The target is an HPt domain-containing protein from Campylobacterota.

Target sequence: MGTLMKESLDIAAEKFKSFGFNEEQINQLLATGKRDLEQEIEKLKTLLAEDSFNHEKINQSLHAIKGLLYNLGNNEAGDIMAELKNNQDSSEQINKIKKTLNL

Starting nanobody, numbered sequentially along its chain: EVQLVESGGGLVQPGGSLRLSCAASGFTDDDDLSYWVRQAPGKGLEWVATIFQIWGKIYYVDSVKGRFTISRDNAKKSLYLQMNSLRAEDTAVYYCAREGSYYDSSGNYHSGGVYRGQGTLVTVSS

The two are predicted to dock like this:
């Protein structure tokens, strides 16, 4: 959870430097990415804490997290979210999400 | 089956304009990172412009700011680079790039990676 965030922001900083972005641009993008990724992870936690699962909203949240991770350059983590999203709407999917995100 | 195909390059005089297109085929998602790079004769790759679709943020290398505009049309699966006020130093092969995962038309999953087309040559010369 904190490890995913730290890893993703570290990867993003290196990628944005490789594009030639200046320090202000990098810091602004990292701050935006951190905030949005935190918000989507918290939304997913709330959905997973409900008595009955809304699989449509869970998949929407996984899709949003995937896109954020790819835009931060964390392709490995994004691939994991994509795999979770593709796992059929089931209790198996929910268990994998909880284990992967340490929930 | 997945491809990125650049087009719109050609010979243009200094001060002229060109619009480059990058058509994606076989991709089903629109959440990936998209950008343009270029390679001038005898030089390495130079990043030109990036669009962060999720955040609506666009960045350019300083040498093209105010002259180039990147845009994306998700319905057409296309990335564009409008190039105005072209200069001799803009002469290069231009490549579009796309990073992310997708499902192809057969339903097969392709993990995130860097995809780049064959390039389109822009020559700015009198």
């Amino acid at each position: 959870m904190g490890t995913l965030m730290k890893e993703s922001l570290d990867i993003a900083a290196e990628k944005f430097k490789s594009f030639g972005f200046n320090e202000e641009q990098i810091n602004q993008l990292l701050a935006t990415g951190k905030r949005d990724l935190e918000q989507e992870i918290e939304k997913l936690k709330t959905l997973l804490a409900e008595d009955s699962f809304n699989h449509e909203k869970i998949n929407q949240s996984l899709h949003a997290i995937k896109g954020l991770l790819y835009n931060l350059g964390n392709n490995e983590a994004g691939d994991i979210m994509a795999e979770l999203k593709n796992n059929q709407d089931s209790s198996e999917q929910i268990n994998k999400i909880k284990k992967t995100l340490n929930l | 089956e997945v491809q990125l195909v650049e087009s719109g390059g050609g010979l243009v005089q200094p001060g002229g304009s060109l619009r480059l297109s990058c058509a994606a085929s076989g991709f089903t998602d629109d959440d990936d990172l998209s950008y343009w790079v270029r390679q001038a004769p005898g030089k390495g790759l130079e990043w030109v412009a990036t669009i962060f679709q999720i955040w609506g943020k666009i960045y350019y290398v300083d040498s093209v700011k105010g002259r180039f505009t990147i845009s994306r049309d998700n319905a057409k699966k296309s990335l564009y680079l409008q190039m105005n006020s072209l200069r001799a130093e803009d002469t290069a092969v231009y490549y579009c790039a796309r990073e992310g995962s997708y499902y192809d038309s057969s339903g097969n999953y392709h993990s995130g990676g860097v995809y780049r087309g064959q390039g389109t040559l822009v020559t700015v010369s009198s």

Nothing here is measured experimentally; all structures and binding effects are computational predictions.

How does the starting nanobody, the first baseline, fare with aspartate in place of Leu33 and asparagine in place of Gly112?

Prediction: The mutant underperforms in silico. It trades a hydrophobic CDR1 side chain for a charge and gives up a flexible CDR3 glycine. Neither design is placed reliably on the target, so contacts cannot explain the difference.

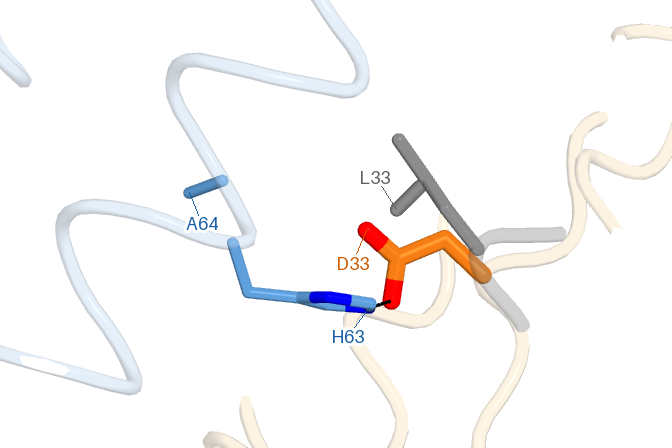
Aspartate in place of Leu33 near target His63 and Ala64, with the old side chain gray, the new one orange and target residues blue. Only one of the repeated predictions is pictured each time, with dashes for its possible hydrogen bonds; the text follows the consensus of the predictions, so the two can differ.

What does serine in place of Ile54 do in CDR2?

Prediction: The edit is predicted to be deleterious. Serine offers much less nonpolar surface than isoleucine, which may matter, but the binding geometry is uncertain with either residue.

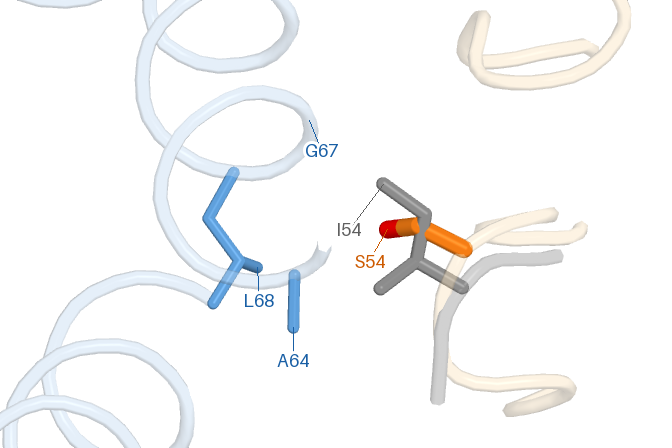
Serine in place of Ile54, with target Ala64, Gly67 and Leu68.

What about aspartate in place of Tyr59, also in CDR2?

Prediction: This mutant is expected to be a weaker binder, and the start remains the baseline. A short acid replaces an aromatic ring, with no trustworthy model of either complex to show the consequences.

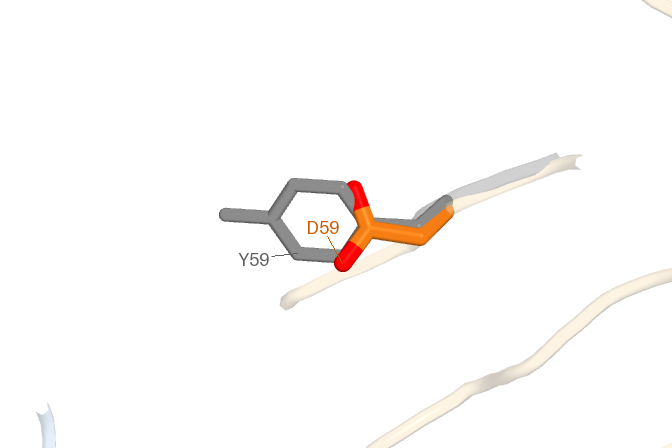
Aspartate in place of Tyr59, with no target residue near enough to draw.

How does glycine in place of Ser101 in CDR3 compare?

Prediction: It brings a large predicted gain and becomes the baseline. The nanobody now takes a well-defined position, with the Gly101 backbone hydrogen-bonded to target Tyr70. Removing the side chain may let the loop bend or approach the target helix more comfortably.

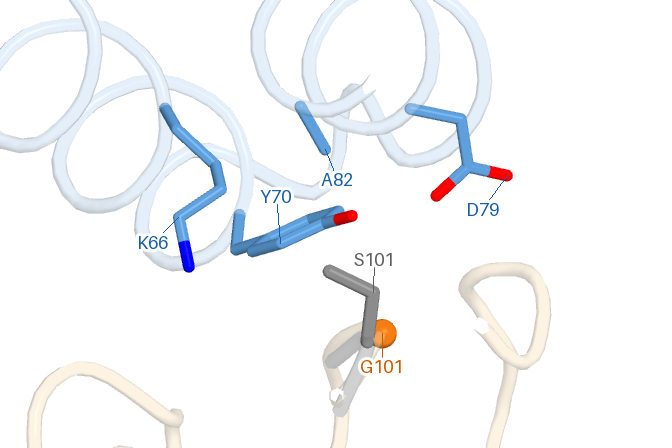
Glycine in place of Ser101, with target Lys66, Tyr70, Asp79 and Ala82.

What follows from prolines in place of Asp29 and Asp31, with tyrosine in place of Gly100?

Prediction: The mutant comes out far behind in the prediction and loses its defined placement. In the baseline, both CDR1 aspartates form salt bridges with target Lys66, and Asp31 also touches target Gly67 and makes a backbone hydrogen bond to Asn71. Proline cannot replace those charges. In CDR3, Gly100 only grazes target Tyr70 and Asn75, though a ring might crowd them. The effects cannot be separated.

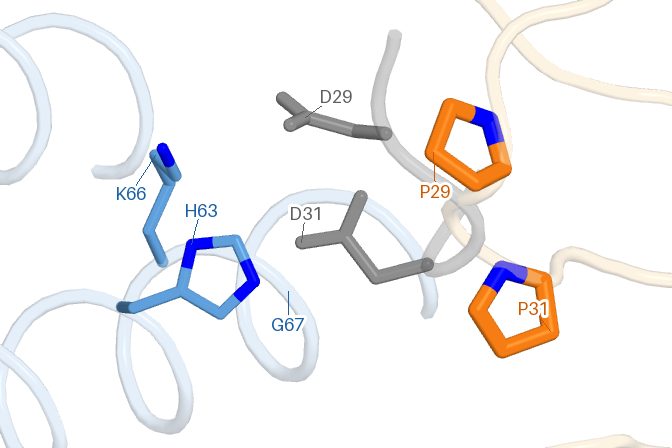
Prolines in place of Asp29 and Asp31, with target His63, Lys66 and Gly67.

What is the effect of proline in place of Gly112 in CDR3?

Prediction: On this baseline, it is predicted to be strongly deleterious. Gly112 makes a backbone hydrogen bond to target Asp79, whereas the mutant has no reliable binding geometry. Proline lacks an amide hydrogen and restricts the backbone, and either property could disturb the loop in its present sequence.

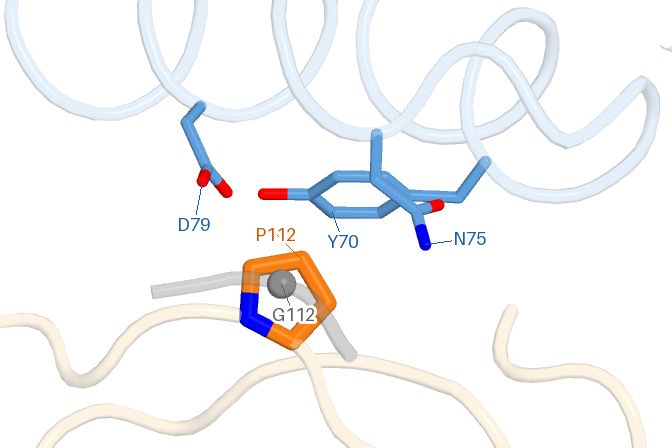
Proline in place of Gly112, with target Tyr70, Asn75 and Asp79.

How does a mutant fare with phenylalanine in place of Ile54 and glutamine in place of Glu99?

Prediction: The result is a large predicted loss, with the complex left uncertain. Ile54 rests against target Leu68 and Asn71, while Glu99 in CDR3 forms a salt bridge with target Lys15. A rigid ring may fit the first site poorly, and glutamine removes the charge at the second. Either could be responsible.

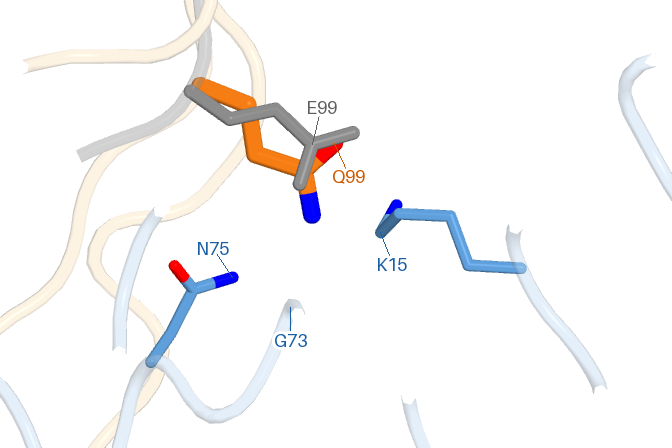
Glutamine in place of Glu99, with target Lys15, Gly73 and Asn75.

What happens with isoleucine in place of Leu33 and phenylalanine in place of Tyr109?

Prediction: The pair outperforms the baseline in silico, and both edits are carried forward. Ile33 keeps leucine's contact with target Asn71 and also reaches Phe19. In CDR3, Phe109 gives up a hydrogen bond to target Tyr70 but lies against Asp79 as well as Ala82. Improved packing is a plausible cause, though neither edit is tested alone.

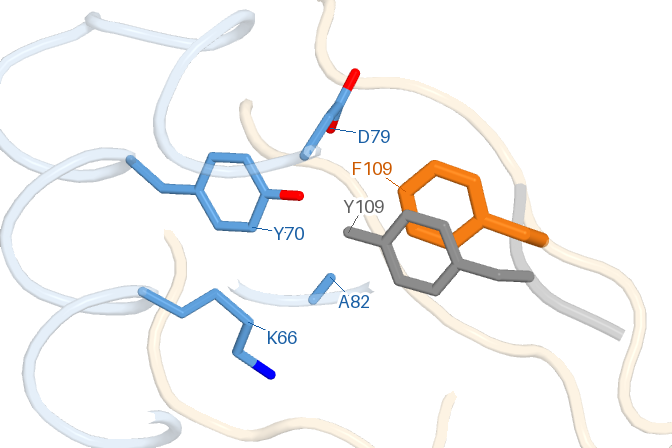
Phenylalanine in place of Tyr109, with target Lys66, Tyr70, Asp79 and Ala82.

What comes of tyrosine in place of Thr50, asparagine in place of Glu99 and methionine in place of Gly101?

Prediction: A much weaker binder is expected, with no dependable placement. Glu99 packs against target Lys15, pairs with its charge and hydrogen-bonds to target Asn75; the shorter, neutral asparagine cannot keep the salt bridge. The other edits add bulk where space may be limited: Thr50 in CDR2 brushes target Phe19 and Phe21, and the Gly101 backbone bonds to target Tyr70.

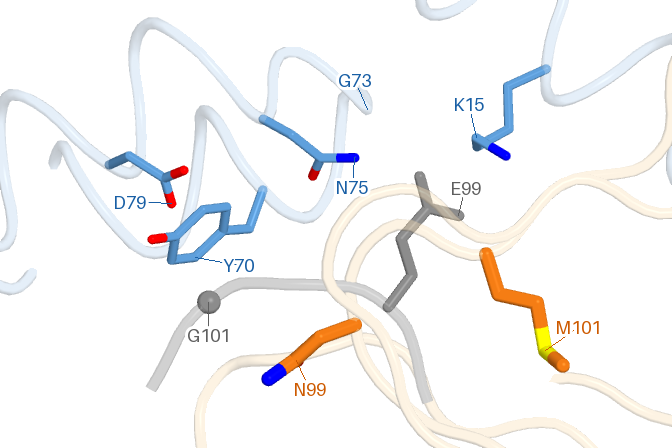
Asparagine in place of Glu99 and methionine in place of Gly101, with target Lys15, Tyr70 and Asn75.

How do proline in place of Ile33 and serine in place of Gly101 compare with the baseline?

Prediction: Together they underperform badly in silico. Pro33 keeps target Asn71 but exchanges Phe19 for Tyr70, to which Ser101 also hydrogen-bonds. The CDR1 aspartates gain contacts with target His63, and Asp29 a salt bridge with target Lys85. However, binder Asp31 loses its bond to target Asn71, and binder Phe52 and Ile54 lose target Leu29 and Leu68, respectively. New polar contacts apparently fail to offset the disturbed packing.

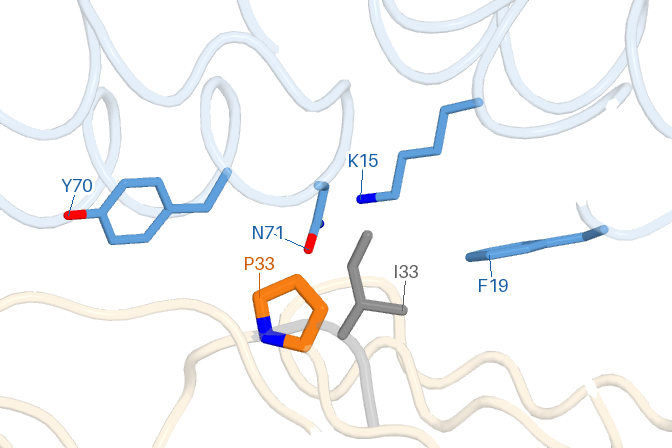
Proline in place of Ile33, with target Lys15, Phe19, Tyr70 and Asn71.

What do methionine in place of Ile54 and arginine in place of Tyr59 do?

Prediction: They are predicted to be highly deleterious. Ile54 contacts target Gly67, Leu68 and Asn71, of which methionine keeps only Gly67. Tyr59 covers target Phe21, Gln25 and Leu29, of which arginine keeps only Phe21. Binder Trp55 also loses its hydrogen bond to target Asp36. Despite new contacts with target Phe16 and Thr32 nearby, these flexible side chains seem to match the surface less well.

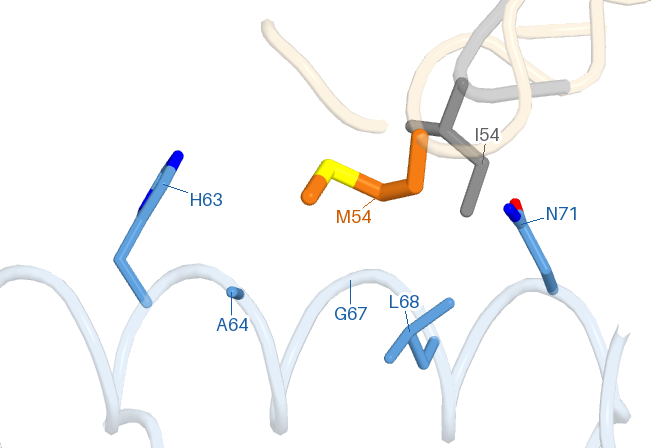
Methionine in place of Ile54, with target Gly67, Leu68 and Asn71.

What results from leucine in place of Lys57, glycine in place of Ser111 and proline in place of Gly112?

Prediction: This mutant comes out ahead in the prediction and becomes the baseline. In CDR2, residue 57 shifts from target Leu29 to Thr32, and Tyr59 gains a hydrogen bond to target Gln28. In CDR3, Pro112 trades the backbone bond to target Asp79 for packing against Tyr70 and Asn75, while Gly111 makes only glancing contact. Binder Phe109 moves from target Asp79 to Tyr70, and binder Tyr103 leaves target Asn86.

Pro112 alone gives a large predicted loss on an earlier baseline, so context matters. The adjacent glycine may supply the flexibility proline needs, but binder positions 33, 57 and 109 also differ.

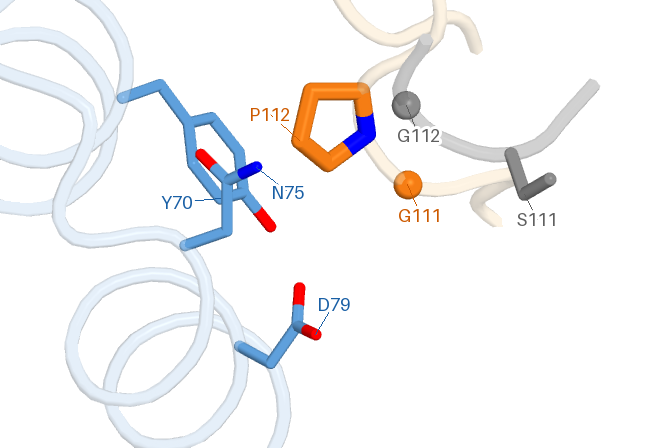
Glycine in place of Ser111 and proline in place of Gly112, with target Tyr70, Asn75 and Asp79.

How does the design fare with methionine in place of Asp29 and phenylalanine in place of Leu57?

Prediction: It suffers a large predicted loss. Met29 finds no steady partner to replace the salt bridge with target Lys66. Phe57 touches target Leu29 as well as Thr32, and binder Ile33 and Phe52 pick up target Phe19. Meanwhile, binder Tyr35 loses that ring, framework Trp47 loses target Phe21, and Tyr59 loses its bond to target Gln28. The missing charge, the rearrangement or both may be costly.

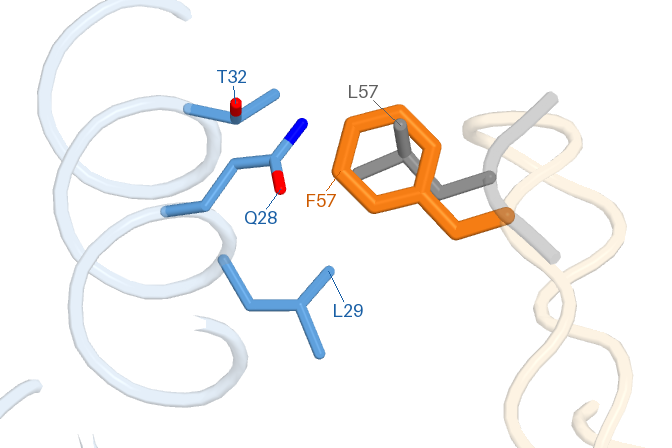
Phenylalanine in place of Leu57, with target Gln28, Leu29 and Thr32.

What about lysine in place of Leu57 and tyrosine in place of Phe109?

Prediction: Restoring these starting residues is expected to give a far weaker binder. Residue 57 still meets target Thr32, and residue 109 still meets target Tyr70 and Ala82, so the contacts do not explain it. Both edits add polarity, which might be costly to bury.

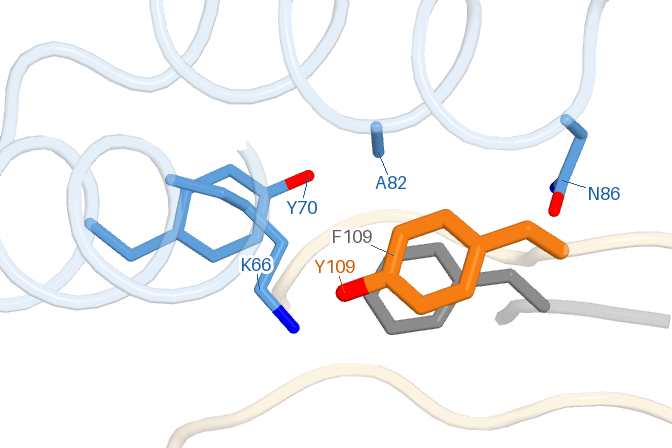
Tyrosine in place of Phe109, with target Lys66, Tyr70, Ala82 and Asn86.

What follows from isoleucine in place of Tyr35 and valine in place of Thr50?

Prediction: The mutant falls far behind in the prediction and cannot be placed with confidence. Tyr35 in CDR1 lies against target Phe19, and Thr50 against target Phe21. Isoleucine lacks the ring's reach, and valine swaps a hydroxyl for a methyl group. Hydrophobicity alone seems insufficient at this aromatic patch.

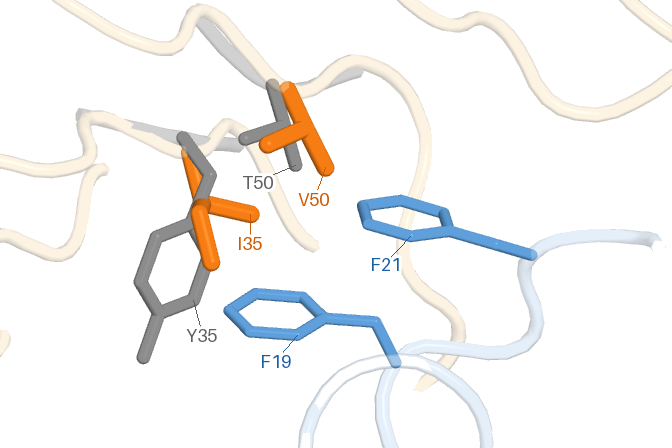
Isoleucine in place of Tyr35 and valine in place of Thr50, with target Phe19 and Phe21.

What happens with lysine in place of Leu57, serine in place of Gly101 and tyrosine in place of Asn108?

Prediction: The combination is predicted to be strongly deleterious, for reasons the contacts leave unclear. Lys57 retains target Thr32, residue 108 in CDR3 has no steady partner either way, and binder Asp29 gains target His63. Gly101 has no lasting contact in this baseline, while serine skims target Tyr70. Any advantage of glycine may therefore lie in loop shape.

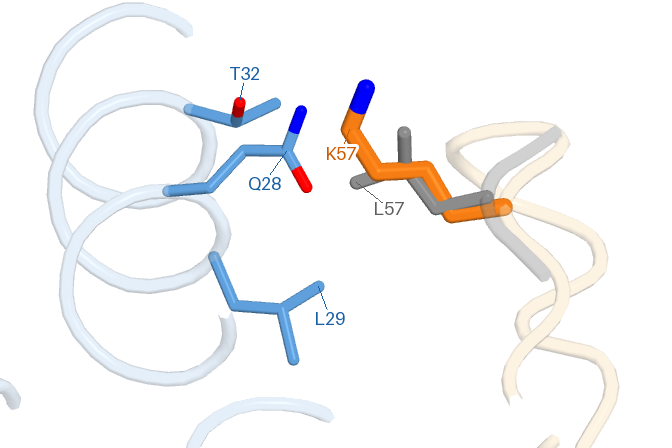
Lysine in place of Leu57, with target Gln28, Leu29 and Thr32.

How do histidine in place of Tyr59, glutamine in place of Tyr103 and tyrosine in place of Gly111 perform?

Prediction: They underperform by a wide margin in silico, leaving no reliable complex. Tyr59 packs against target Phe21, Gln25 and Leu29 and hydrogen-bonds to Gln28, a span histidine may be too small to cover. Tyr103 and Gly111 in CDR3 touch the target only lightly, although losing glycine could strain the loop beside Pro112.

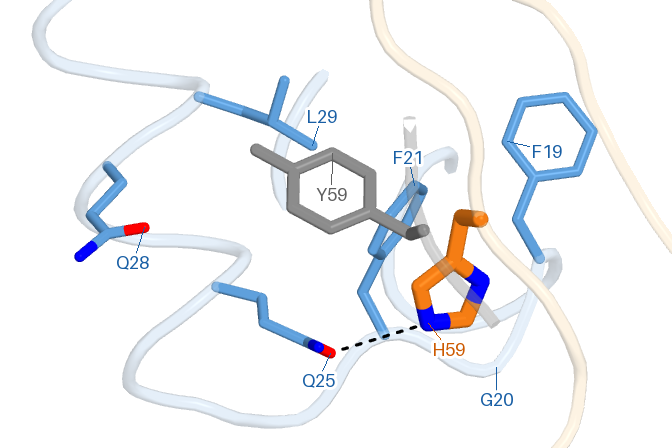
Histidine in place of Tyr59, with target Phe21, Gln25, Gln28 and Leu29.

What is the effect of tyrosine in place of Thr50 and tryptophan in place of Tyr59?

Prediction: A large loss is predicted, and the binding geometry becomes uncertain. Both baseline residues contact target Phe21, so enlarging them together may overcrowd it. Tryptophan may also be unable to reproduce the hydrogen bond to target Gln28.

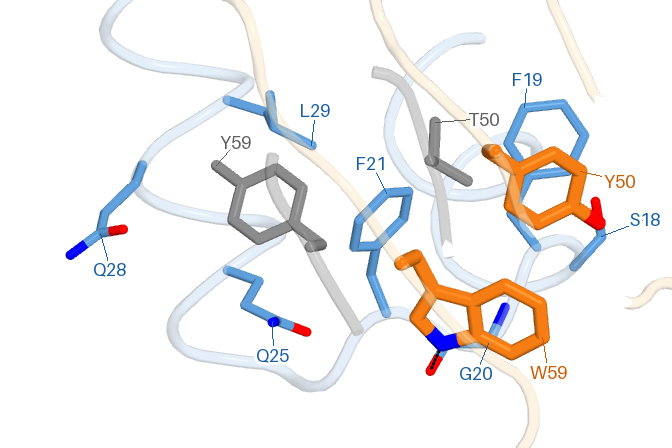
Tyrosine in place of Thr50 and tryptophan in place of Tyr59, with target Phe19, Phe21, Gln28 and Leu29.

The best design overall differs from the start by carrying Ile33, Leu57, Gly101, Phe109, Gly111 and Pro112. It is expected to be a much stronger binder, and its interface is modelled with confidence.

Final sequence: EVQLVESGGGLVQPGGSLRLSCAASGFTDDDDISYWVRQAPGKGLEWVATIFQIWGLIYYVDSVKGRFTISRDNAKKSLYLQMNSLRAEDTAVYYCAREGGYYDSSGNFHGPGVYRGQGTLVTVSS

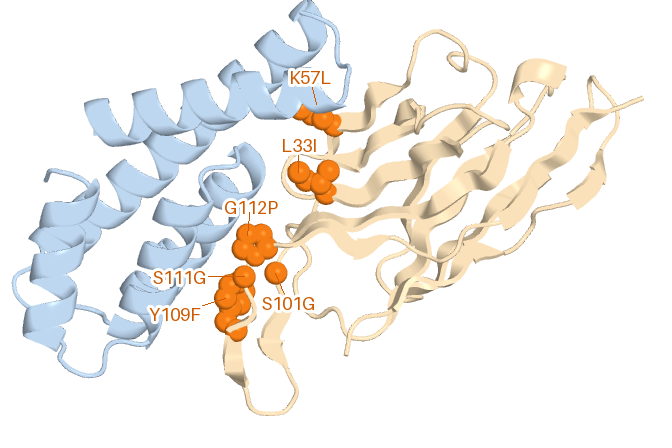
The final complex, with the target pale blue, the binder pale orange and side chains that differ from the start as orange spheres.

Against this target, the predictions favor closely fitted aromatic and aliphatic side chains. Binder Tyr35, Trp47, Phe52 and Tyr59, with the small Thr50, cover the patch around target Phe19 and Phe21. Binder Ile33, Ile54, Trp55 and Leu57 pack along the helices bearing target Thr32, Leu68 and Asn71. Trp55 and Tyr59 add hydrogen bonds to target Asp36 and Gln28, and the Asp31 backbone adds one to target Asn71.

The predictions also favor acids at binder positions 29 and 99, facing target Lys66 and Lys15. In CDR3 they favor glycine at 101, the only beneficial edit tested alone, and Phe109 and Pro112 against target Tyr70, the proline only in a context that includes Gly111. They disfavor mutants that remove those acids, enlarge positions 50 or 101, replace Ile54 or Tyr59, or restore polarity at 57 and 109, although most of that evidence comes from combined edits.